# A nanobody at the strand edge of a TonB C-terminal domain

The TonB C-terminal domain-containing protein of Rubricoccus marinus poses a mixed chemical problem. An exposed strand edge offers backbone hydrogen bonds, beside a greasy helix face bordered by charges of both signs. The starting nanobody lays its CDR3 along this edge and meets the target's tail with its other loops.

Every structure here is computed, and every effect on binding is a judgment drawn from a prediction rather than a measurement.

Target: MAPVDPRDQPLADWNAVADSVGYPELARRARIEATVPATVRLDARGRAARVEVSSASAIHVMLRDAAEDGLKSAVYEPAQRGTNPFAGDVDVVVIFRSRLCGTPVRF

Starting nanobody: QVKLEESGGGSVQTGGSLRLTCAASGRTSSIDAMGWFRQAPGKEREFVSGIDLGVGIIGYADSVKGRFTISRDNAKNTVDLQMNSLKPEDTAIYYCAAIVTPDNDGVEIRVYYWGQGTQVTVSS

The two are predicted to dock like this:
Amino acid sequence: MAPVDPRDQPLADWNAVADSVGYPELARRARIEATVPATVRLDARGRAARVEVSSASAIHVMLRDAAEDGLKSAVYEPAQRGTNPFAGDVDVVVIFRSRLCGTPVRF
Amino acid sequence: QVKLEESGGGSVQTGGSLRLTCAASGRTSSIDAMGWFRQAPGKEREFVSGIDLGVGIIGYADSVKGRFTISRDNAKNTVDLQMNSLKPEDTAIYYCAAIVTPDNDGVEIRVYYWGQGTQVTVSS
């Protein structure tokens, strides 16, 4: 995976991206949780050319698929230098928690 | 866009000190945490220190506890890393990170924005 130029990273309405990732109701009711690392590779037009999600065995497939599908369907803005768009990656972690309260940010 | 600019890197002797500064600009109102990661040659990028901009929780990697201090300036969206008692193993490119963590209905997304990095070299 080629590294992304740190200053030319893609943008998005991250609230809208979070809305694109649904917590499957069956998993929520069963209190199945996961932390799903992923990389979204965007083309120069801001489309998700590839979404690579972690294949760690501890991640339930239902949540891995939800993360992948949501990240693929979301809308992004491409990385830019000046006015020139570039293909680029964004590193994300999708976290499914069955609790309703927010938690402090972890690094 | 969120833009991060690091400054303050350089070369020092073992036992010396450096202060790194990271300034965030652009769409900064959504940033939930800022911090520092580092990458030495041939190694993966590793966490150094971070600060939650809401509740103010601070974290440090075990290898830097007691030697490094992270602080922030609320008015300027800047985060400083004071590095004391530097060792040769602290030699690395130090990257500022801004972290955006939207959540919705039990799903949180943690998004990392990176600076270009600043070199820190600690000689024997």
């Amino acid at each position: 995976m080629a590294p992304v130029d740190p200053r030319d990273q893609p943008l998005a309405d991250w609230n809208a991206v979070a809305d694109s990732v649904g917590y499957p109701e069956l998993a929520r009711r069963a209190r199945i949780e996961a932390t799903v690392p992923a990389t979204v590779r965007l083309d120069a037009r801001g489309r998700a050319a590839r979404v690579e999600v972690s294949s760690a065995s501890a991640i339930h497939v239902m949540l891995r698929d939800a993360a992948e599908d949501g990240l693929k369907s979301a809308v992004y803005e491409p990385a830019q230098r000046g006015t020139n768009p570039f293909a680029g990656d964004v590193d994300v972690v999708v976290i499914f928690r069955s609790r309703l309260c927010g938690t402090p940010v972890r690094f | 866009q969120v833009k991060l600019e690091e400054s303050g890197g350089g070369s020092v002797q073992t036992g010396g000190s450096l202060r790194l500064t990271c300034a965030a600009s652009g769409r900064t109102s959504s940033i939930d945490a800022m911090g520092w990661f580092r990458q030495a040659p041939g190694k993966e990028r590793e966490f150094v220190s971070g600060i939650d901009l809401g509740v103010g929780i601070i974290g440090y990697a075990d290898s830097v506890k007691g030697r490094f201090t992270i602080s922030r300036d609320n008015a300027k969206n800047t985060v400083d890393l004071q590095m004391n008692s530097l060792k040769p193993e602290d030699t690395a490119i130090y990257y500022c990170a801004a972290i955006v963590t939207p959540d919705n209905d039990g799903v949180e997304i943690r998004v990392y924005y990176w600076g270009q990095g600043t070199q820190v070299t600690v000689s024997s």

Numbering is sequential along each chain, not by an antibody scheme. Each candidate makes replacements in the baseline, the best binder so far.

## The helix rim and the tail

As a result of N104R, the binder gains predicted affinity. Its N104, in CDR3, hydrogen-bonds to target D19, whereas arginine forms a salt bridge there and lies against target N15 and A18. A long, positive side chain seems to suit this acidic rim. The candidate becomes the baseline.

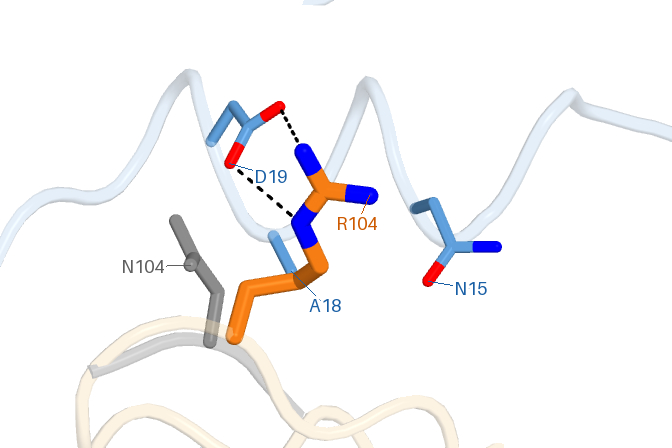
N104R beside target N15, A18 and D19, with the old side chain gray, the new one orange and target residues blue. Here and below, any dashes link polar atoms that lie close in one sampled model; the description keeps to bonds found in a majority of the models.

With A33E, V55N and I99E, the modelled hold loosens greatly. Binder A33 (CDR1) and I99 (CDR3) rest on target F107, and V55 (CDR2) on target T103. No reliable pose emerges. Carboxylates beside a phenyl ring are a plausible cause, though no replacement is isolated.

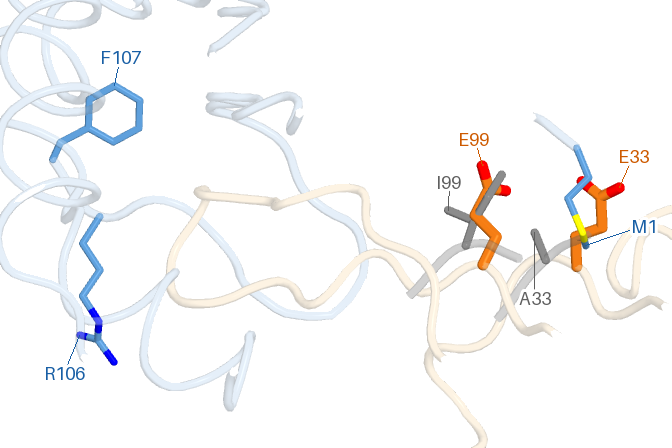
A33E and I99E with target R106 and F107.

## CDR3 along the strand edge

After V107G, Y112W and Y113R, predicted binding is sharply reduced. In the baseline, binder V107 nestles among target V21, Y23 and F96, Y112 pairs with the backbone of target D91, and Y113 hydrogen-bonds to target P10 and W14. The candidate finds no dependable placement, perhaps because several anchors change at once.

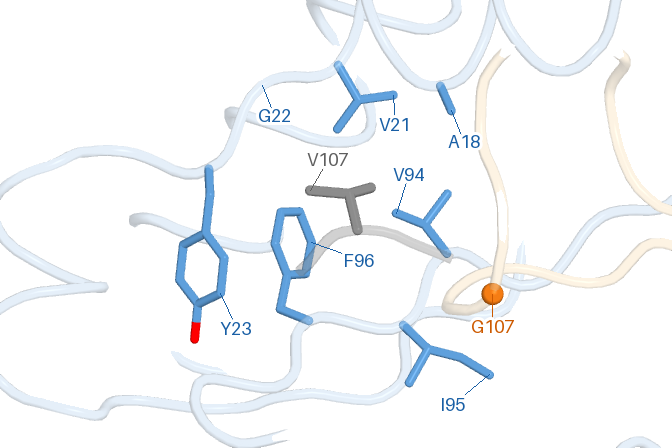
V107G, laid onto the earlier pose, with target V21, Y23 and F96.

Per the model, G59V and R110E move binding downward. Binder G59 (CDR2) grazes target F107, while valine makes no lasting contact. Glutamate at 110 keeps the backbone pairing with target V93 and removes a like charge near target R97, but loses arginine's contacts with target V105 and R106. That reach toward the tail may outweigh the repulsion.

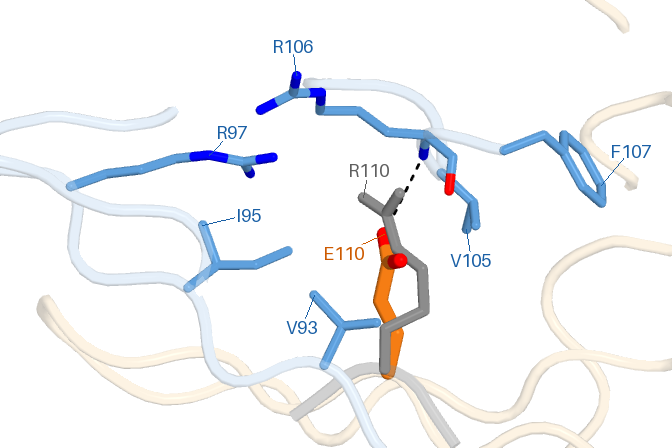
R110E among target V93, I95, R97, V105 and R106.

As a result of V100I and T101I, computed affinity rises. In CDR3, isoleucine at 100 turns a glancing contact with target W14 into fuller packing, and isoleucine at 101 lies against target R106 as threonine does. Binder R27 also gains a salt bridge to target E77. Added nonpolar surface may help, though neither replacement can claim the credit. Both enter the baseline.

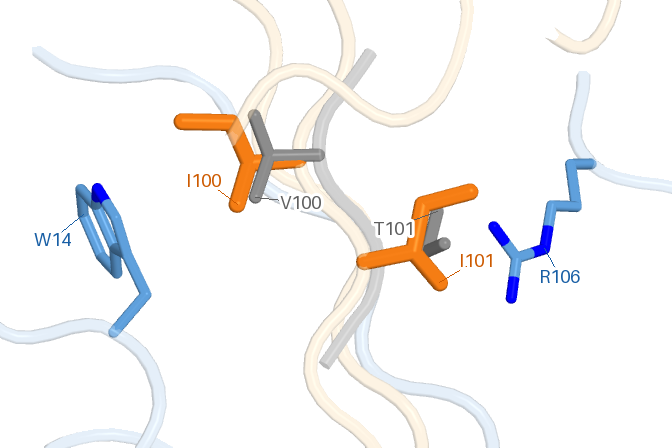
V100I and T101I with target W14 and R106.

With G54A and V111A, the predicted hold is essentially unchanged. Alanine at 54, in CDR2, brushes target R106, where glycine has no steady partner. Alanine at 111 gives up valine's contact with target V92 but keeps W14, suggesting that a methyl group suffices. The baseline stands.

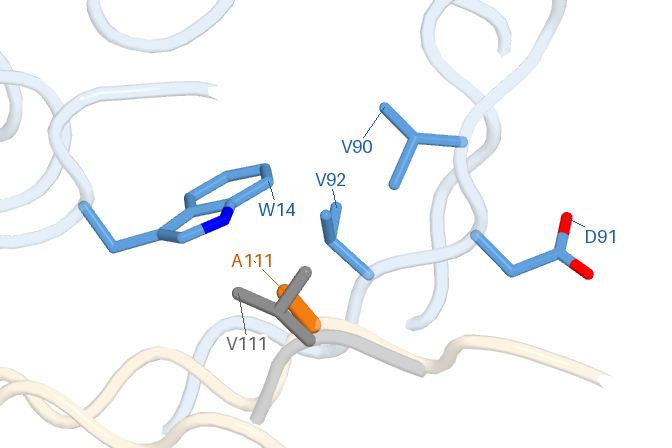
V111A beside target W14 and V92.

## The polar margins and the helix face

Modelled binding after R27K, G106F and R110W is reduced. Lysine at 27, in CDR1, loses arginine's contacts with target L11 and E77. Phenylalanine at 106 keeps glycine's backbone bond to target R97 and adds packing on Y23, S98 and L100. Tryptophan at 110 still covers target I95 and R106 but drops the hydrogen bond to V105. The added packing apparently cannot offset the lost polar contacts.

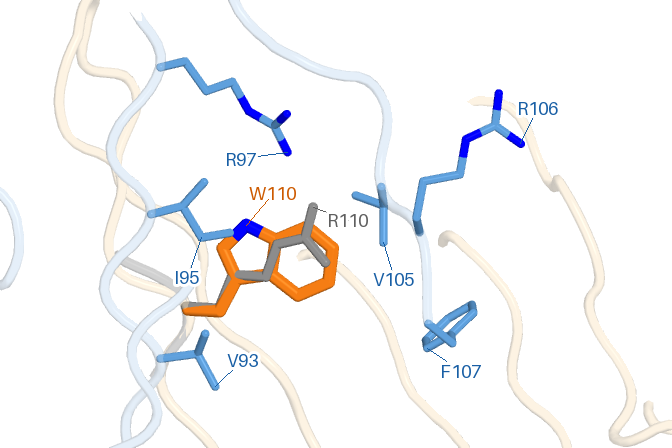
R110W with target I95, R97, V105 and R106.

Per the model, G50I, I99D and R104H send binding far downward, leaving no trustworthy pose. Binder G50 (CDR2) and I99 lightly touch target F107, and R104 pairs with target D19. Crowding, a charge beside the ring, or a shorter and mostly neutral histidine could each contribute.

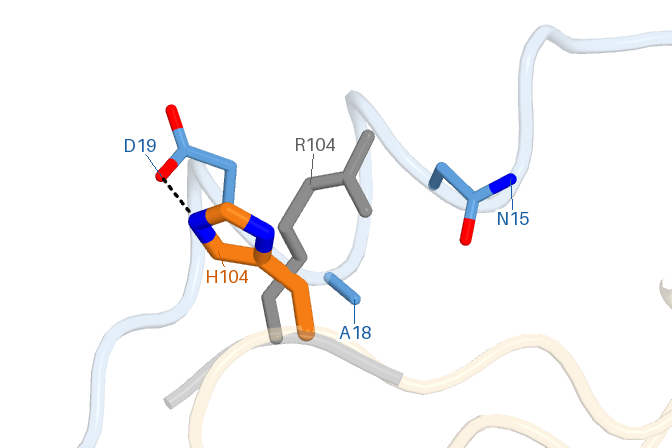
R104H with target N15, A18 and D19.

As a result of D105G, V107I and V111A, predicted affinity is neither gained nor lost. Glycine forfeits the salt bridge from binder D105 to target R28. Isoleucine keeps valine's partners and adds target G22, while alanine again leaves target V92. The R28 bridge may be dispensable, or its loss may be offset. The baseline stays.

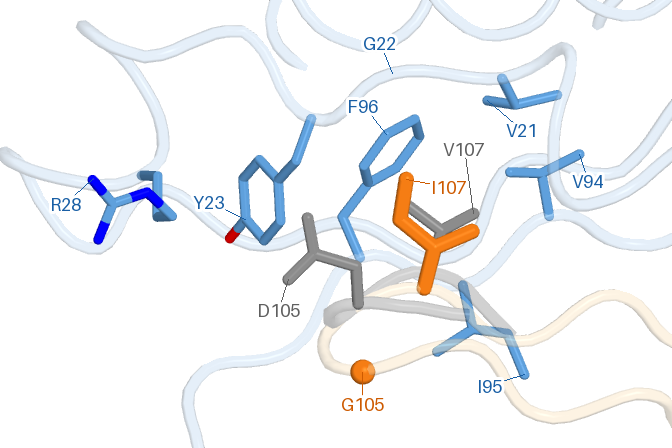
D105G and V107I with target V21, G22, Y23, R28 and F96.

With D105Y, V107F and I109R, the computed hold loosens drastically, and no credible pose remains. Besides removing the bridge to target R28 and enlarging binder residue 107, this candidate puts a charge where binder I109 sits among target V17, A18, V92 and V94. Burying arginine there is a likely cost, though it is not tested alone.

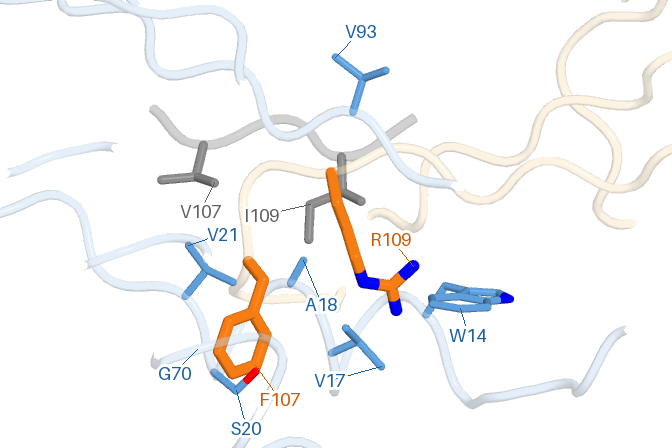
V107F and I109R, laid onto the earlier pose, with target W14, V17, A18 and V21.

## The tail and the basic flank

Binding after A33R and V111A is predicted to stay about level. Arginine at 33 retains alanine's contact with target F107, reaches V105 and hydrogen-bonds to the R106 backbone, while alanine at 111 touches only target W14. Binder D32 and D52 lose salt bridges to target R106, so gains and losses may cancel. Neither replacement is kept.

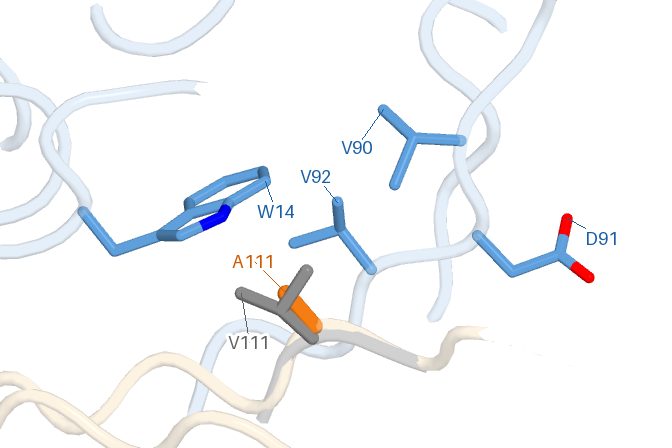
V111A with target W14, V90, D91 and V92.

Per the model, R27Y, G106L and R110S move binding down. Tyrosine at 27 loses target L11 and E77, while leucine at 106 adds contact with target Y23. Serine at 110 keeps only the backbone pairing with target V93, probably being too short to cover I95 or reach the tail.

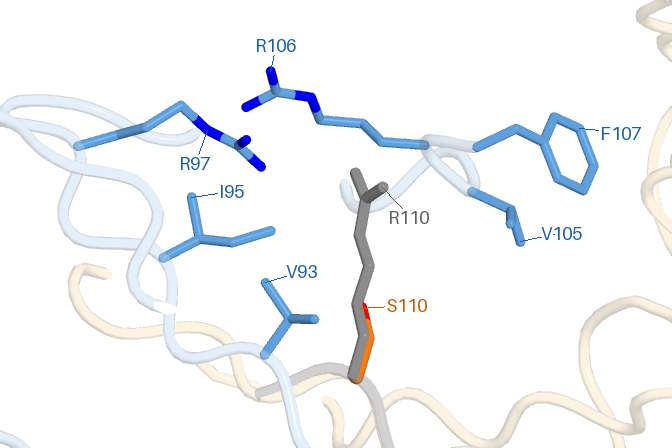
R110S with target V93, I95, V105 and R106.

As a result of D105G alone, expected affinity scarcely shifts. The bonds to target R28 disappear, and the glycine backbone instead hydrogen-bonds to target D19. This solitary replacement suggests that the loop can do without the salt bridge. The baseline keeps aspartate.

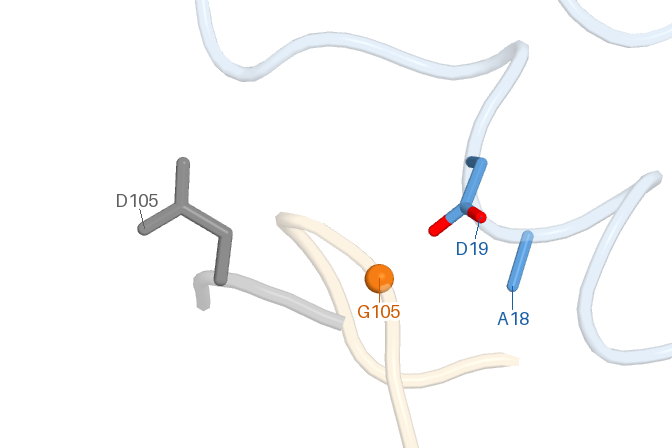
D105G with target A18 and D19, the old binder laid onto the new pose.

With V107F and R110K, the modelled hold is about the same. Phenylalanine keeps target V21 and F96 and trades Y23 for A18. Lysine retains the pairing with target V93 and the packing on I95, and bonds to the backbone of F107 instead of V105. A long cation thus seems adequate at 110, and phenylalanine alone is unlikely to explain the earlier collapse with I109R. Neither is adopted.

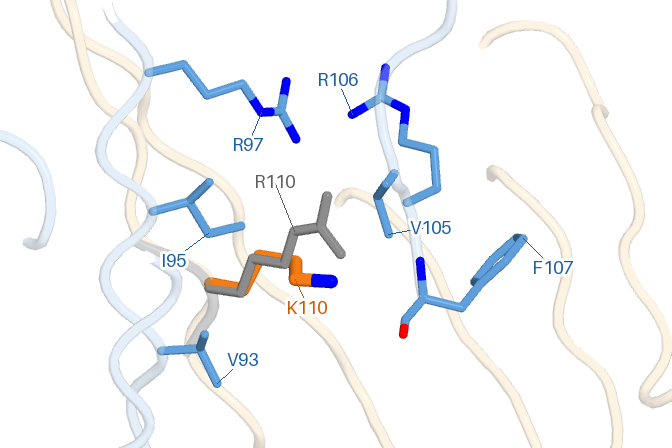
R110K with target V93, I95, V105 and F107.

## Around the target's tryptophan

Predicted binding after I51T and V111L is greatly reduced. Threonine at 51, in CDR2, skims target F107 as isoleucine does, and leucine at 111 keeps valine's partners, target W14 and V92. Binder I109 loses target V92 and D105 loses target R28, but both losses are tolerated in other candidates. The contacts do not explain so large a fall.

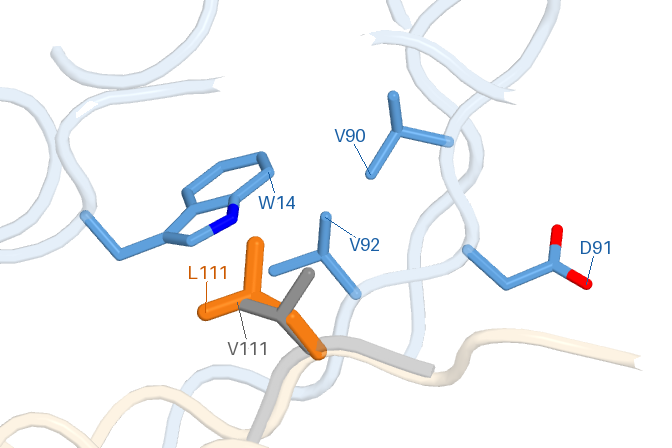
V111L beside target W14 and V92.

Per the model, I100V, P102V and V111A move binding upward. The restored valine at 100 still meets target W14. Valine at 102 keeps proline's contacts with target W14 and N15 but not A18. Alanine at 111 leaves target V92, and binder I109 gains W14. Since V111A accompanies level results earlier, the gain may involve P102V or a joint repacking around the indole ring. All three enter the baseline.

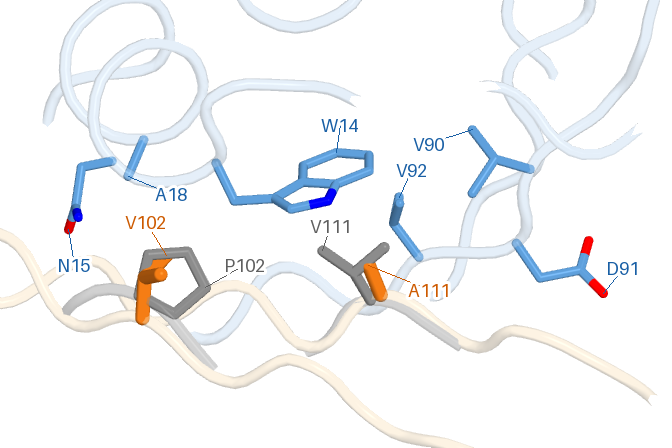
P102V and V111A with target W14, N15, A18 and V92.

As a result of V100M, computed affinity shows no real gain or loss. Methionine lies against target W14 as valine does, suggesting that extra length adds little. Valine stays.

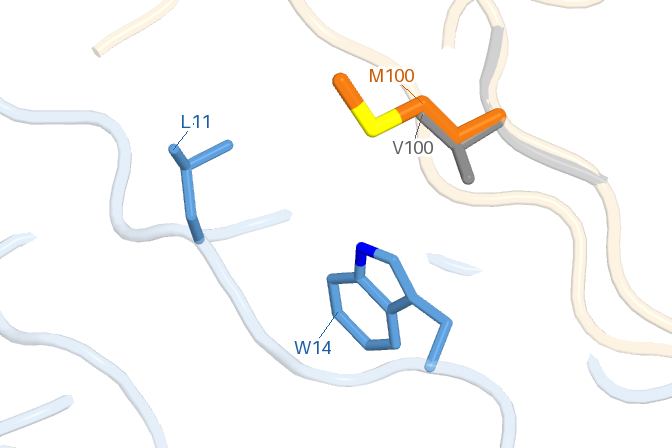
V100M with target L11 and W14.

## The whole interface

The best design carries T101I, P102V, N104R and V111A. Its modelled interface is confident, and it is predicted to bind far better than the starting nanobody.

Final nanobody: QVKLEESGGGSVQTGGSLRLTCAASGRTSSIDAMGWFRQAPGKEREFVSGIDLGVGIIGYADSVKGRFTISRDNAKNTVDLQMNSLKPEDTAIYYCAAIVIVDRDGVEIRAYYWGQGTQVTVSS

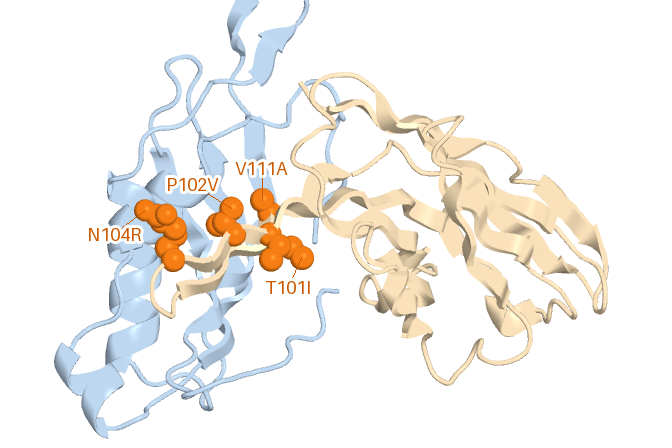
The final complex, target pale blue and binder pale orange, with side chains that differ from the start as orange spheres.

The predictions favor a CDR3 whose residues 106, 108, 110 and 112 pair with the backbone of target R97, I95, V93 and D91. Nonpolar side chains at binder 107 and 109 fill the space between strand and helix. Modest aliphatic residues at 100, 102 and 111 surround target W14, with binder Y113 hydrogen-bonding to it and I101 resting on target R106.

At the margins, they favor arginine at binder 104 for target D19, arginine or lysine at 110, and probably arginine at 27 for target E77. The bridge from binder D105 appears optional.

On the evidence of combined replacements, the predictions disfavor acids at binder 33 and 99 beside target F107, a charge at 109, and stripping the side chain from 107. They also argue against bulk at 106 together with loss of the arginines at 27 and 110, and against leucine at 111 paired with threonine at 51.